A binder for this site on a putative transcriptional regulator from Rhizobium must cover a strip of hydrophobic helical surface while accommodating the charged side chains along its edges. Burying nonpolar atoms is generally favorable, but taking water away from a polar group has a cost unless a new partner replaces it. All structures and outcomes here are computed, and none comes from a measurement.

Target sequence: MLQKTLADTTSTPTEAASDQTGQHVADMELGKRIKKRRQQLRLSQTALGAAVGVSFQQIQKYERGANRVSSSTLYEIAHVLETPITYFFEGLGQRSTLANCELNRKAAIREEFVATDEGQRLVDAFLAIPKKMRPKFISLLATFSREL

Starting minibinder sequence: SPPPARTILEILRGMRSTVKRIGASRMPRAFERDLKDYLAAAEEDHAKAGGESEDLKEIIAAARELLAELQAN

The binder has 73 residues in three helices, so every residue numbered 121 or above belongs to the target. The target's strip runs from Ala125 and Ile129 through Met133 and Phe137 to Leu140, Leu141 and Phe144, and the binder's first two helices lie against it. Each round mutates the working design, meaning the best one so far.

## Round 1: position 31

The first mutation puts isoleucine in place of Phe31, whose ring extends from helix 2 onto the target's Leu140, Thr143 and Phe144. Predicted binding is weaker, and Phe31 stays. Isoleucine still meets Thr143 and Phe144, but neither it nor the binder's Tyr38 now packs against Leu140. The smaller, branched side chain probably fills this space less well.

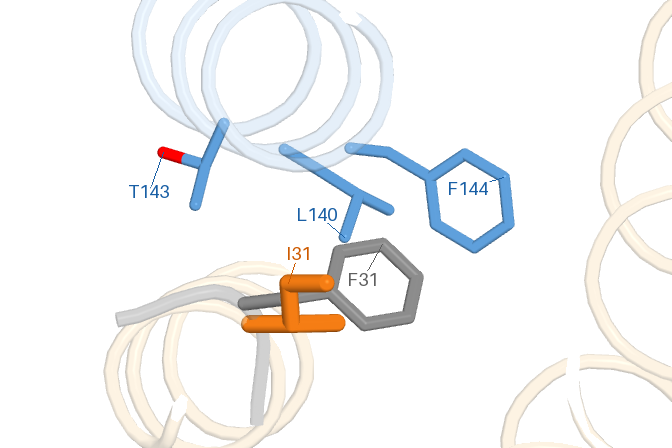
Isoleucine (orange) in place of Phe31 (gray), with the target's Leu140, Thr143 and Phe144 in blue. The close-ups each come from a single predicted structure, whose polar contacts are dashed; the discussion ignores those that don't recur across predictions.

## Round 2: positions 8, 15 and 34

This round tries phenylalanine in place of Ile8, valine in place of Met15 and isoleucine in place of Asp34. On helix 1, Ile8 touches Ala125, Ile129 and Phe137, while Met15 touches Leu140, Leu141 and Phe144. On helix 2, Asp34 lies against Ser139 and Leu140 and hydrogen-bonds to Thr143.

The predicted loss is large, and the mutations are dropped. The binder cannot be placed reliably on the target, so contacts cannot identify the cause.

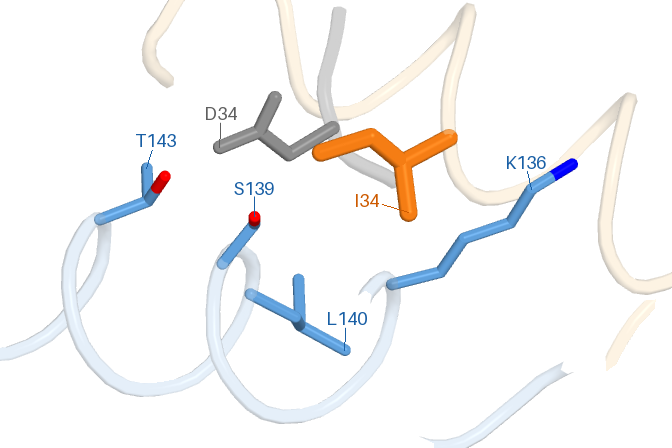
Isoleucine in place of Asp34, with the target's Lys136, Ser139, Leu140 and Thr143.

## Round 3: positions 8, 30 and 31

Next come glutamate in place of Ile8, threonine in place of Ala30 and lysine in place of Phe31. Ala30 touches Thr143, and the other two rest on the hydrophobic strip. Predicted binding is much weaker, so nothing is kept. No trustworthy bound arrangement emerges, though bringing charges to a nonpolar surface is a plausible cause.

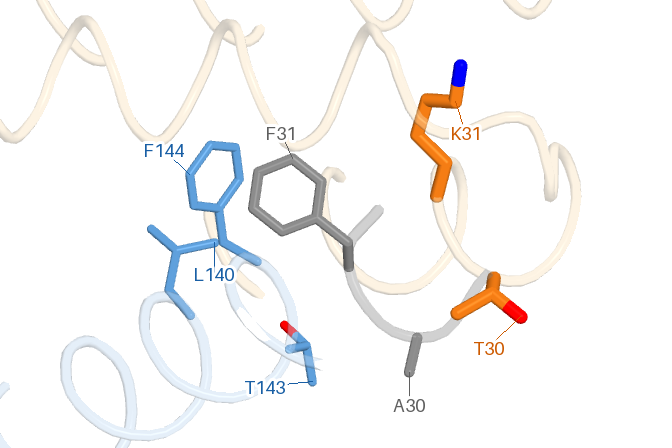
Lysine in place of Phe31 and threonine in place of Ala30, overlaid on the earlier design's pose beside the target's Leu140, Thr143 and Phe144.

## Round 4: position 28

Glycine goes in place of Pro28, which grazes Thr143 from the loop between helices 1 and 2. The result is a predicted gain, and Gly28 joins the working design. Its backbone hydrogen-bonds to the target's Glu147, although the binder's Pro4 loses contact with Asp124. Glycine has the backbone NH and flexibility that proline lacks, either of which could enable the bond.

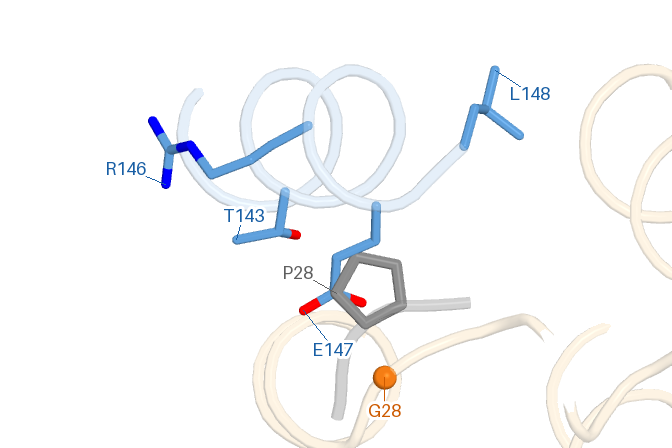
Glycine in place of Pro28, with the target's Thr143, Arg146, Glu147 and Leu148.

## Round 5: positions 8, 30 and 59

The mutations are threonine in place of Ile8, serine in place of Ala30 and tryptophan in place of Ile59. Ile8 sits against Ala125, Ile129 and Phe137, Ala30 now only brushes Thr143 and Glu147, and Ile59 on helix 3 has no consistent target contact.

A large predicted loss rules out the set. The bound arrangement is uncertain, so a polar group at position 8 is only a suspected cause.

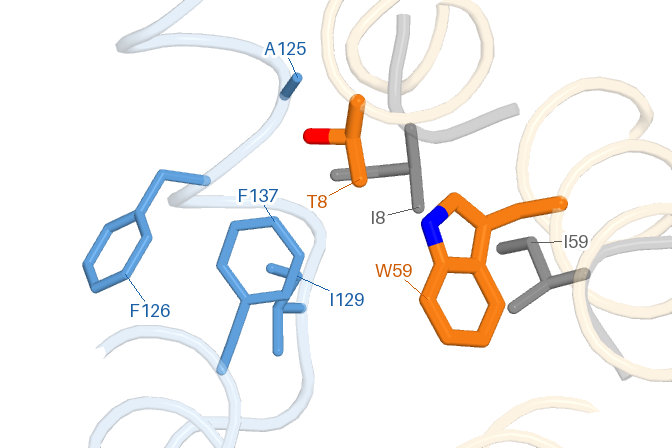
Threonine in place of Ile8 and tryptophan in place of Ile59, with the target's Ala125, Phe126, Ile129 and Phe137.

## Round 6: positions 27, 38 and 59

This variant has phenylalanine in place of Met27, phenylalanine in place of Tyr38 and tryptophan in place of Ile59. Met27 touches Phe144 from the loop, Tyr38 on helix 2 meets Met133, Lys136, Phe137 and Leu140, and Ile59 has no regular target partner.

Predicted binding is stronger, and all three are carried forward. Phe27 covers Phe144, Glu147 and Leu148, Phe38 keeps the tyrosine's partners, and Trp59 reaches Ile129, Pro130 and Met133. The binder's Asp45 and Leu56 also meet Met133, while Glu10 loses its salt bridge to Arg121. Broader coverage of the strip may explain the gain, but this round alone cannot divide the credit.

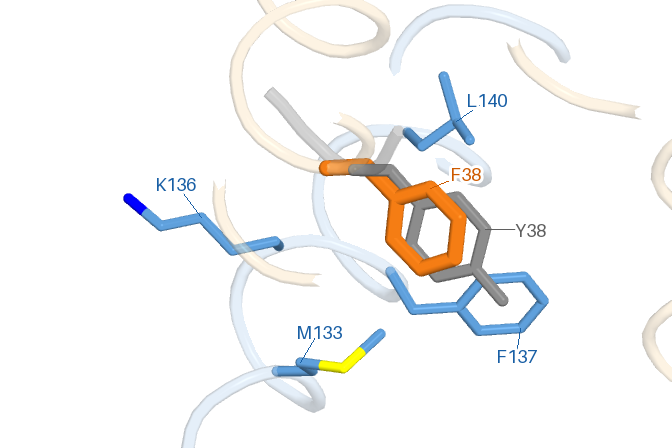
Phenylalanine in place of Tyr38, with the target's Met133, Lys136, Phe137 and Leu140.

## Round 7: positions 2, 31 and 59

Glutamine goes in place of Pro2, asparagine in place of Phe31 and phenylalanine in place of Trp59. Pro2 skims Arg121, Phe31 covers Leu140, Thr143 and Phe144, and Trp59 covers Ile129, Pro130 and Met133.

The predicted loss is large, and the working design stands. Asn31 hydrogen-bonds to the backbone of Phe144 but packs only against Thr143, Phe59 just grazes Met133, and Gly28 loses its bond. Reduced packing at either aromatic position could be responsible.

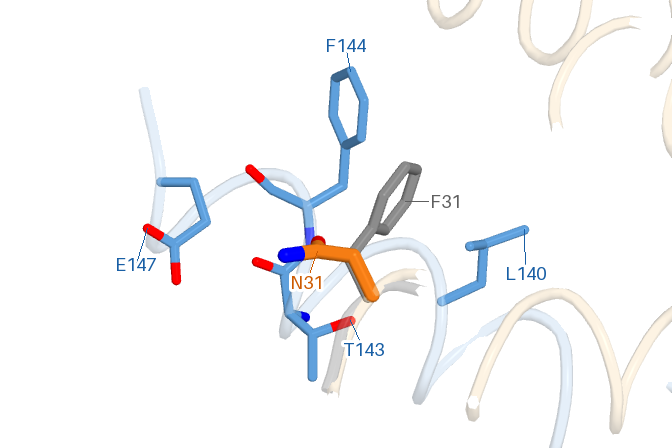
Asparagine in place of Phe31, with the target's Leu140, Thr143, Phe144 and Glu147.

## Round 8: positions 12, 34 and 42

Here the binder carries isoleucine in place of Leu12 and leucine in place of both Asp34 and Ala42. Leu12 brushes Leu140, Asp34 hydrogen-bonds to Thr143, and Ala42 rests against Met133. Predicted binding is far weaker, and none is retained. Losing the hydrogen bond or crowding Met133 might matter, but there is no dependable model of the complex to check.

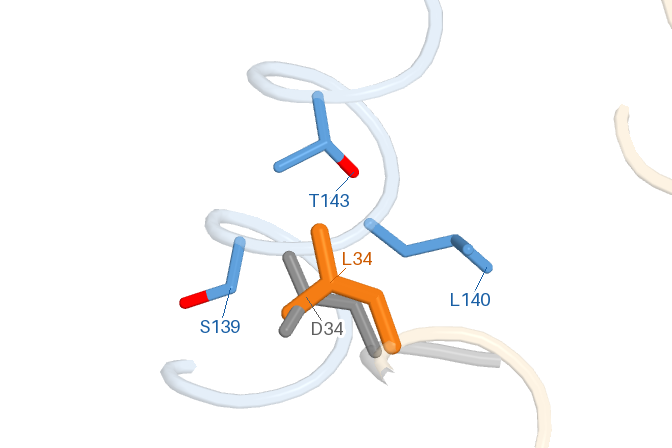
Leucine in place of Asp34, overlaid on the earlier design's pose beside the target's Ser139, Leu140 and Thr143.

## Round 9: position 5

The mutation is glycine in place of Ala5, which lightly touches Ala128 from helix 1. Predicted binding is essentially unchanged, and Ala5 stays. Glycine makes no lasting target contact, and the target's Pro130 meets Asp45 instead of Trp59. The alanine's methyl group apparently contributes little.

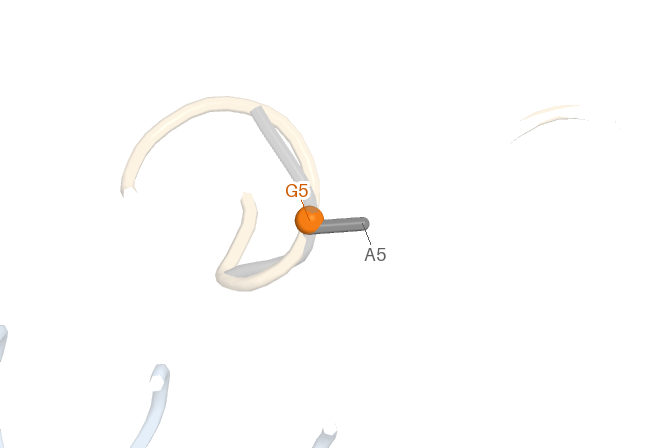
Glycine in place of Ala5, with no target residue near enough to show.

## Round 10: positions 31, 35 and 38

Helix 2 receives aspartate in place of Phe31, phenylalanine in place of Leu35 and leucine in place of Phe38. All three existing residues touch Leu140, with Phe31 extending to Phe144 and Phe38 to Met133. The variant is discarded after a large predicted loss. Its position on the target is unresolved, so disrupted packing around Leu140 remains an inference.

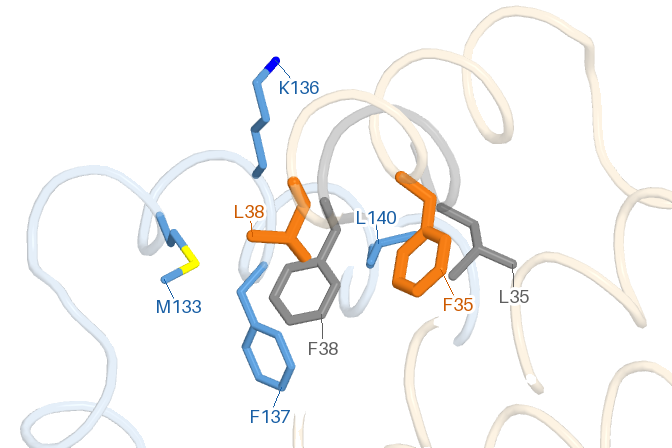
Leucine in place of Phe38 and phenylalanine in place of Leu35, with the target's Met133, Lys136, Phe137 and Leu140.

## Round 11: positions 10, 30 and 42

This round puts arginine in place of Glu10, leucine in place of Ala30 and glycine in place of Ala42. Glu10 grazes Arg121, Ala30 skims Thr143, Arg146 and Glu147, and Ala42 touches Met133.

Much weaker predicted binding leaves the working design as it is. The new residues make little or no target contact. Elsewhere, Met15 leaves Leu140 and Leu141, and Phe27 leaves Phe144, suggesting that changes at the margins can unsettle central packing.

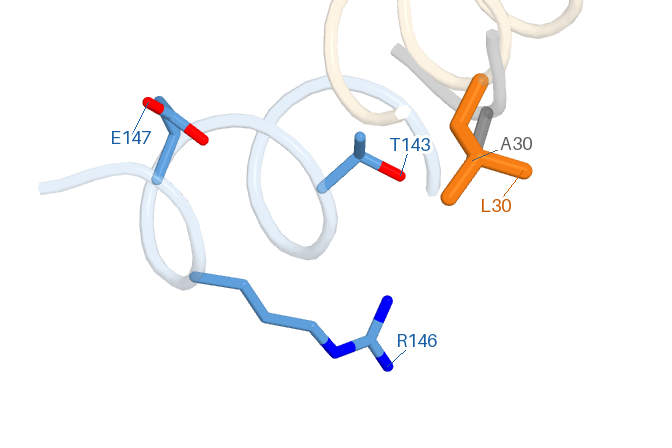
Leucine in place of Ala30, with the target's Thr143, Arg146 and Glu147.

## Round 12: positions 10, 28 and 56

Tyrosine goes in place of Glu10, arginine in place of Gly28 and threonine in place of Leu56. Glu10 lies near Arg121, Gly28 bonds to Glu147, and Leu56 touches Met133 from helix 3.

There is a large predicted loss, and the set is dropped. None of the replacements holds a target contact, even arginine, whose charge might seem suited to Glu147. Ile8 and Met15 also lose some packing, so the cost is probably spread across the interface.

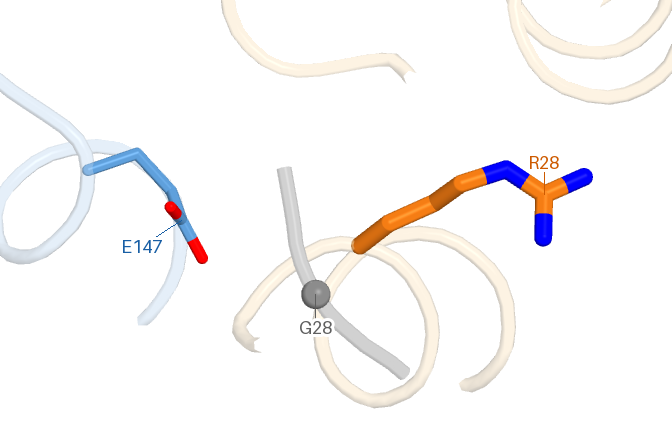
Arginine in place of Gly28, with the target's Glu147.

## Round 13: position 31

Aspartate in place of Phe31 is now tried alone, removing the ring from Leu140, Thr143 and Phe144. Predicted binding is far weaker, so Phe31 remains. Asp31 hydrogen-bonds to Thr143 and forms a salt bridge with Arg146, but it sits near the negative Glu147, and Gly28's bond disappears. The new polar interactions seem unable to repay the lost packing and likely repulsion.

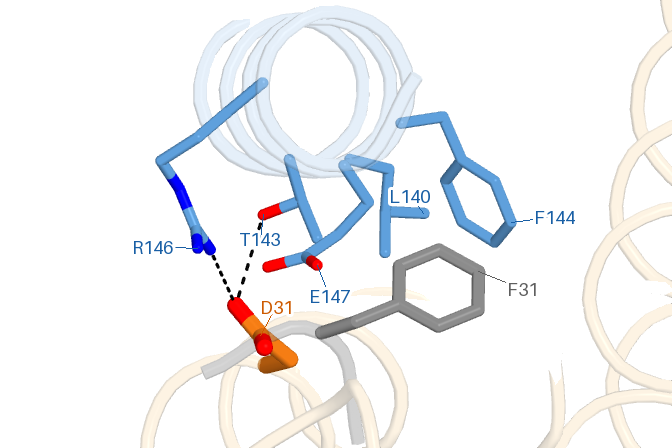
Aspartate in place of Phe31, with the target's Leu140, Thr143, Phe144, Arg146 and Glu147.

## Round 14: positions 4, 8 and 10

Helix 1 receives isoleucine in place of Pro4, valine in place of Ile8 and tyrosine in place of Glu10. Pro4 touches Asp124, Ile8 meets Ala125, Ile129 and Phe137, and Glu10 brushes Arg121.

The predicted loss is large, and nothing carries forward. Yet Ile4 adds Ala125, Val8 keeps the same partners, and Tyr10 gives up only a faint contact. The contacts do not explain this result.

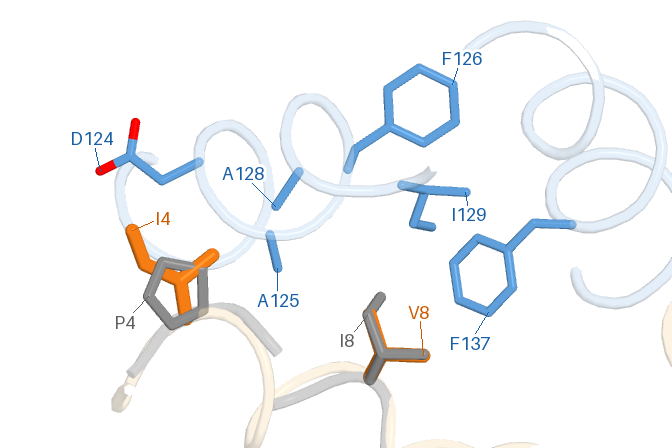
Valine in place of Ile8 and isoleucine in place of Pro4, with target residues including Asp124, Ala125, Ile129 and Phe137.

## Round 15: position 31

The sole mutation is lysine in place of Phe31, the ring against Leu140, Thr143 and Phe144. Binding is predicted to be much weaker, and phenylalanine is kept. Lysine lies along Thr143, Phe144 and Glu147 and hydrogen-bonds to the Thr143 backbone, but it misses Leu140, and Gly28's bond is lost. With either charge faring worse than isoleucine did earlier, this position appears to need nonpolar bulk.

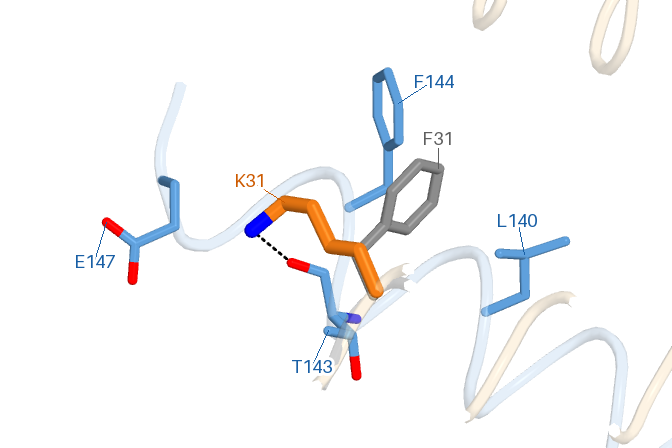
Lysine in place of Phe31, with the target's Leu140, Thr143, Phe144 and Glu147.

## Round 16: position 27

Serine goes in place of Phe27, the loop residue covering Phe144, Glu147 and Leu148. A predicted loss follows, and Phe27 stays. Serine touches only Glu147 and hydrogen-bonds to it, while Gly28 loses its own bond and Met15 leaves Leu141. The polar contact probably compensates only partly for the ring.

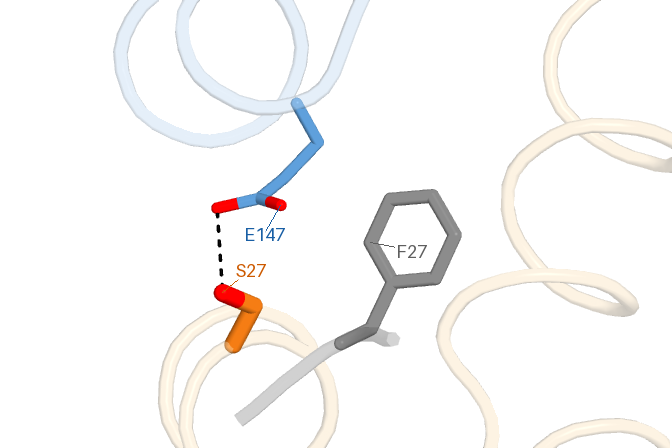
Serine in place of Phe27 beside the target's Glu147, with the old binder overlaid on the new pose.

## Round 17: position 27

Methionine in place of Phe27 restores the starting residue where the ring meets Phe144, Glu147 and Leu148. Predicted binding is far weaker, and the reversal is rejected. Methionine touches only Glu147, Gly28 loses its bond, and Met15 again leaves Leu141. This isolates one mutation from round 6 and supports a contribution from Phe27. Serine's milder loss may reflect its hydrogen bond, since size alone does not explain the order.

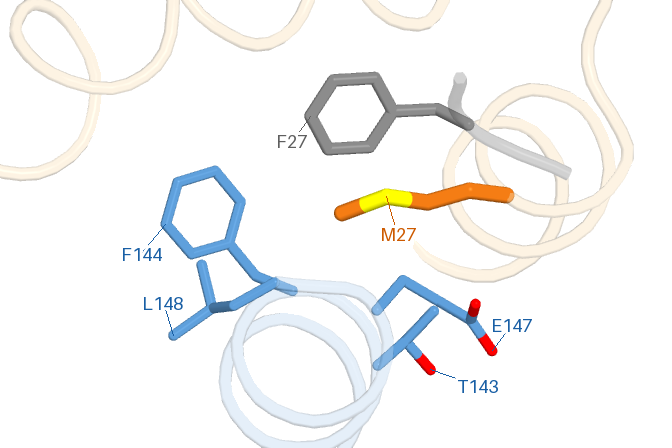
Methionine in place of Phe27, with the target's Thr143, Phe144, Glu147 and Leu148.

## The resulting design

The best design comes from round 6, with Phe27, Gly28, Phe38 and Trp59. Its predicted binding is much stronger than the starting design's, and its interface is modelled with confidence.

Final sequence: SPPPARTILEILRGMRSTVKRIGASRFGRAFERDLKDFLAAAEEDHAKAGGESEDLKEWIAAARELLAELQAN

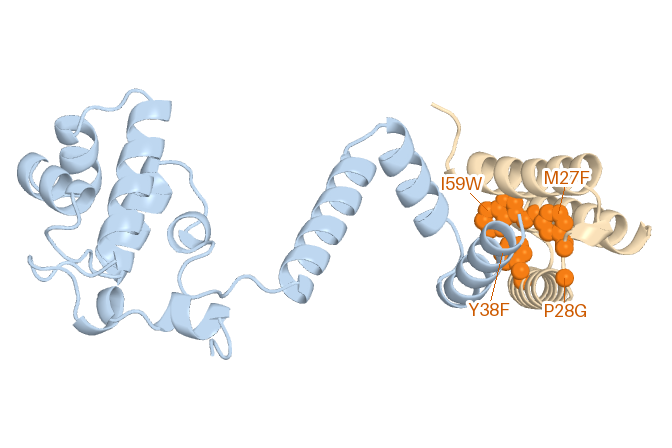
The whole final complex, with the target pale blue, the binder pale orange and side chains that differ from the start as orange spheres.

## What this target wants

The predictions favor broad hydrophobic coverage of the strip. The clearest evidence is for the binder's Phe31 against Leu140 and Phe144, Phe27 against Phe144 and Leu148, and Gly28 with its backbone bonded to Glu147.

The favored design also places nonpolar Ile8, Ile11, Met15, Leu35 and Phe38 along the strip, surrounds Met133 with small Ala42 and bulkier Leu56 and Trp59, and gives Thr143 a polar partner in Asp34. These preferences are less certain, because none is tested alone.

The predictions argue against a charge at position 31 and against trading either ring at 27 or 31 for a hydrogen bond or a nonaromatic chain. They favor polar contacts at the edge when the hydrophobic packing stays intact.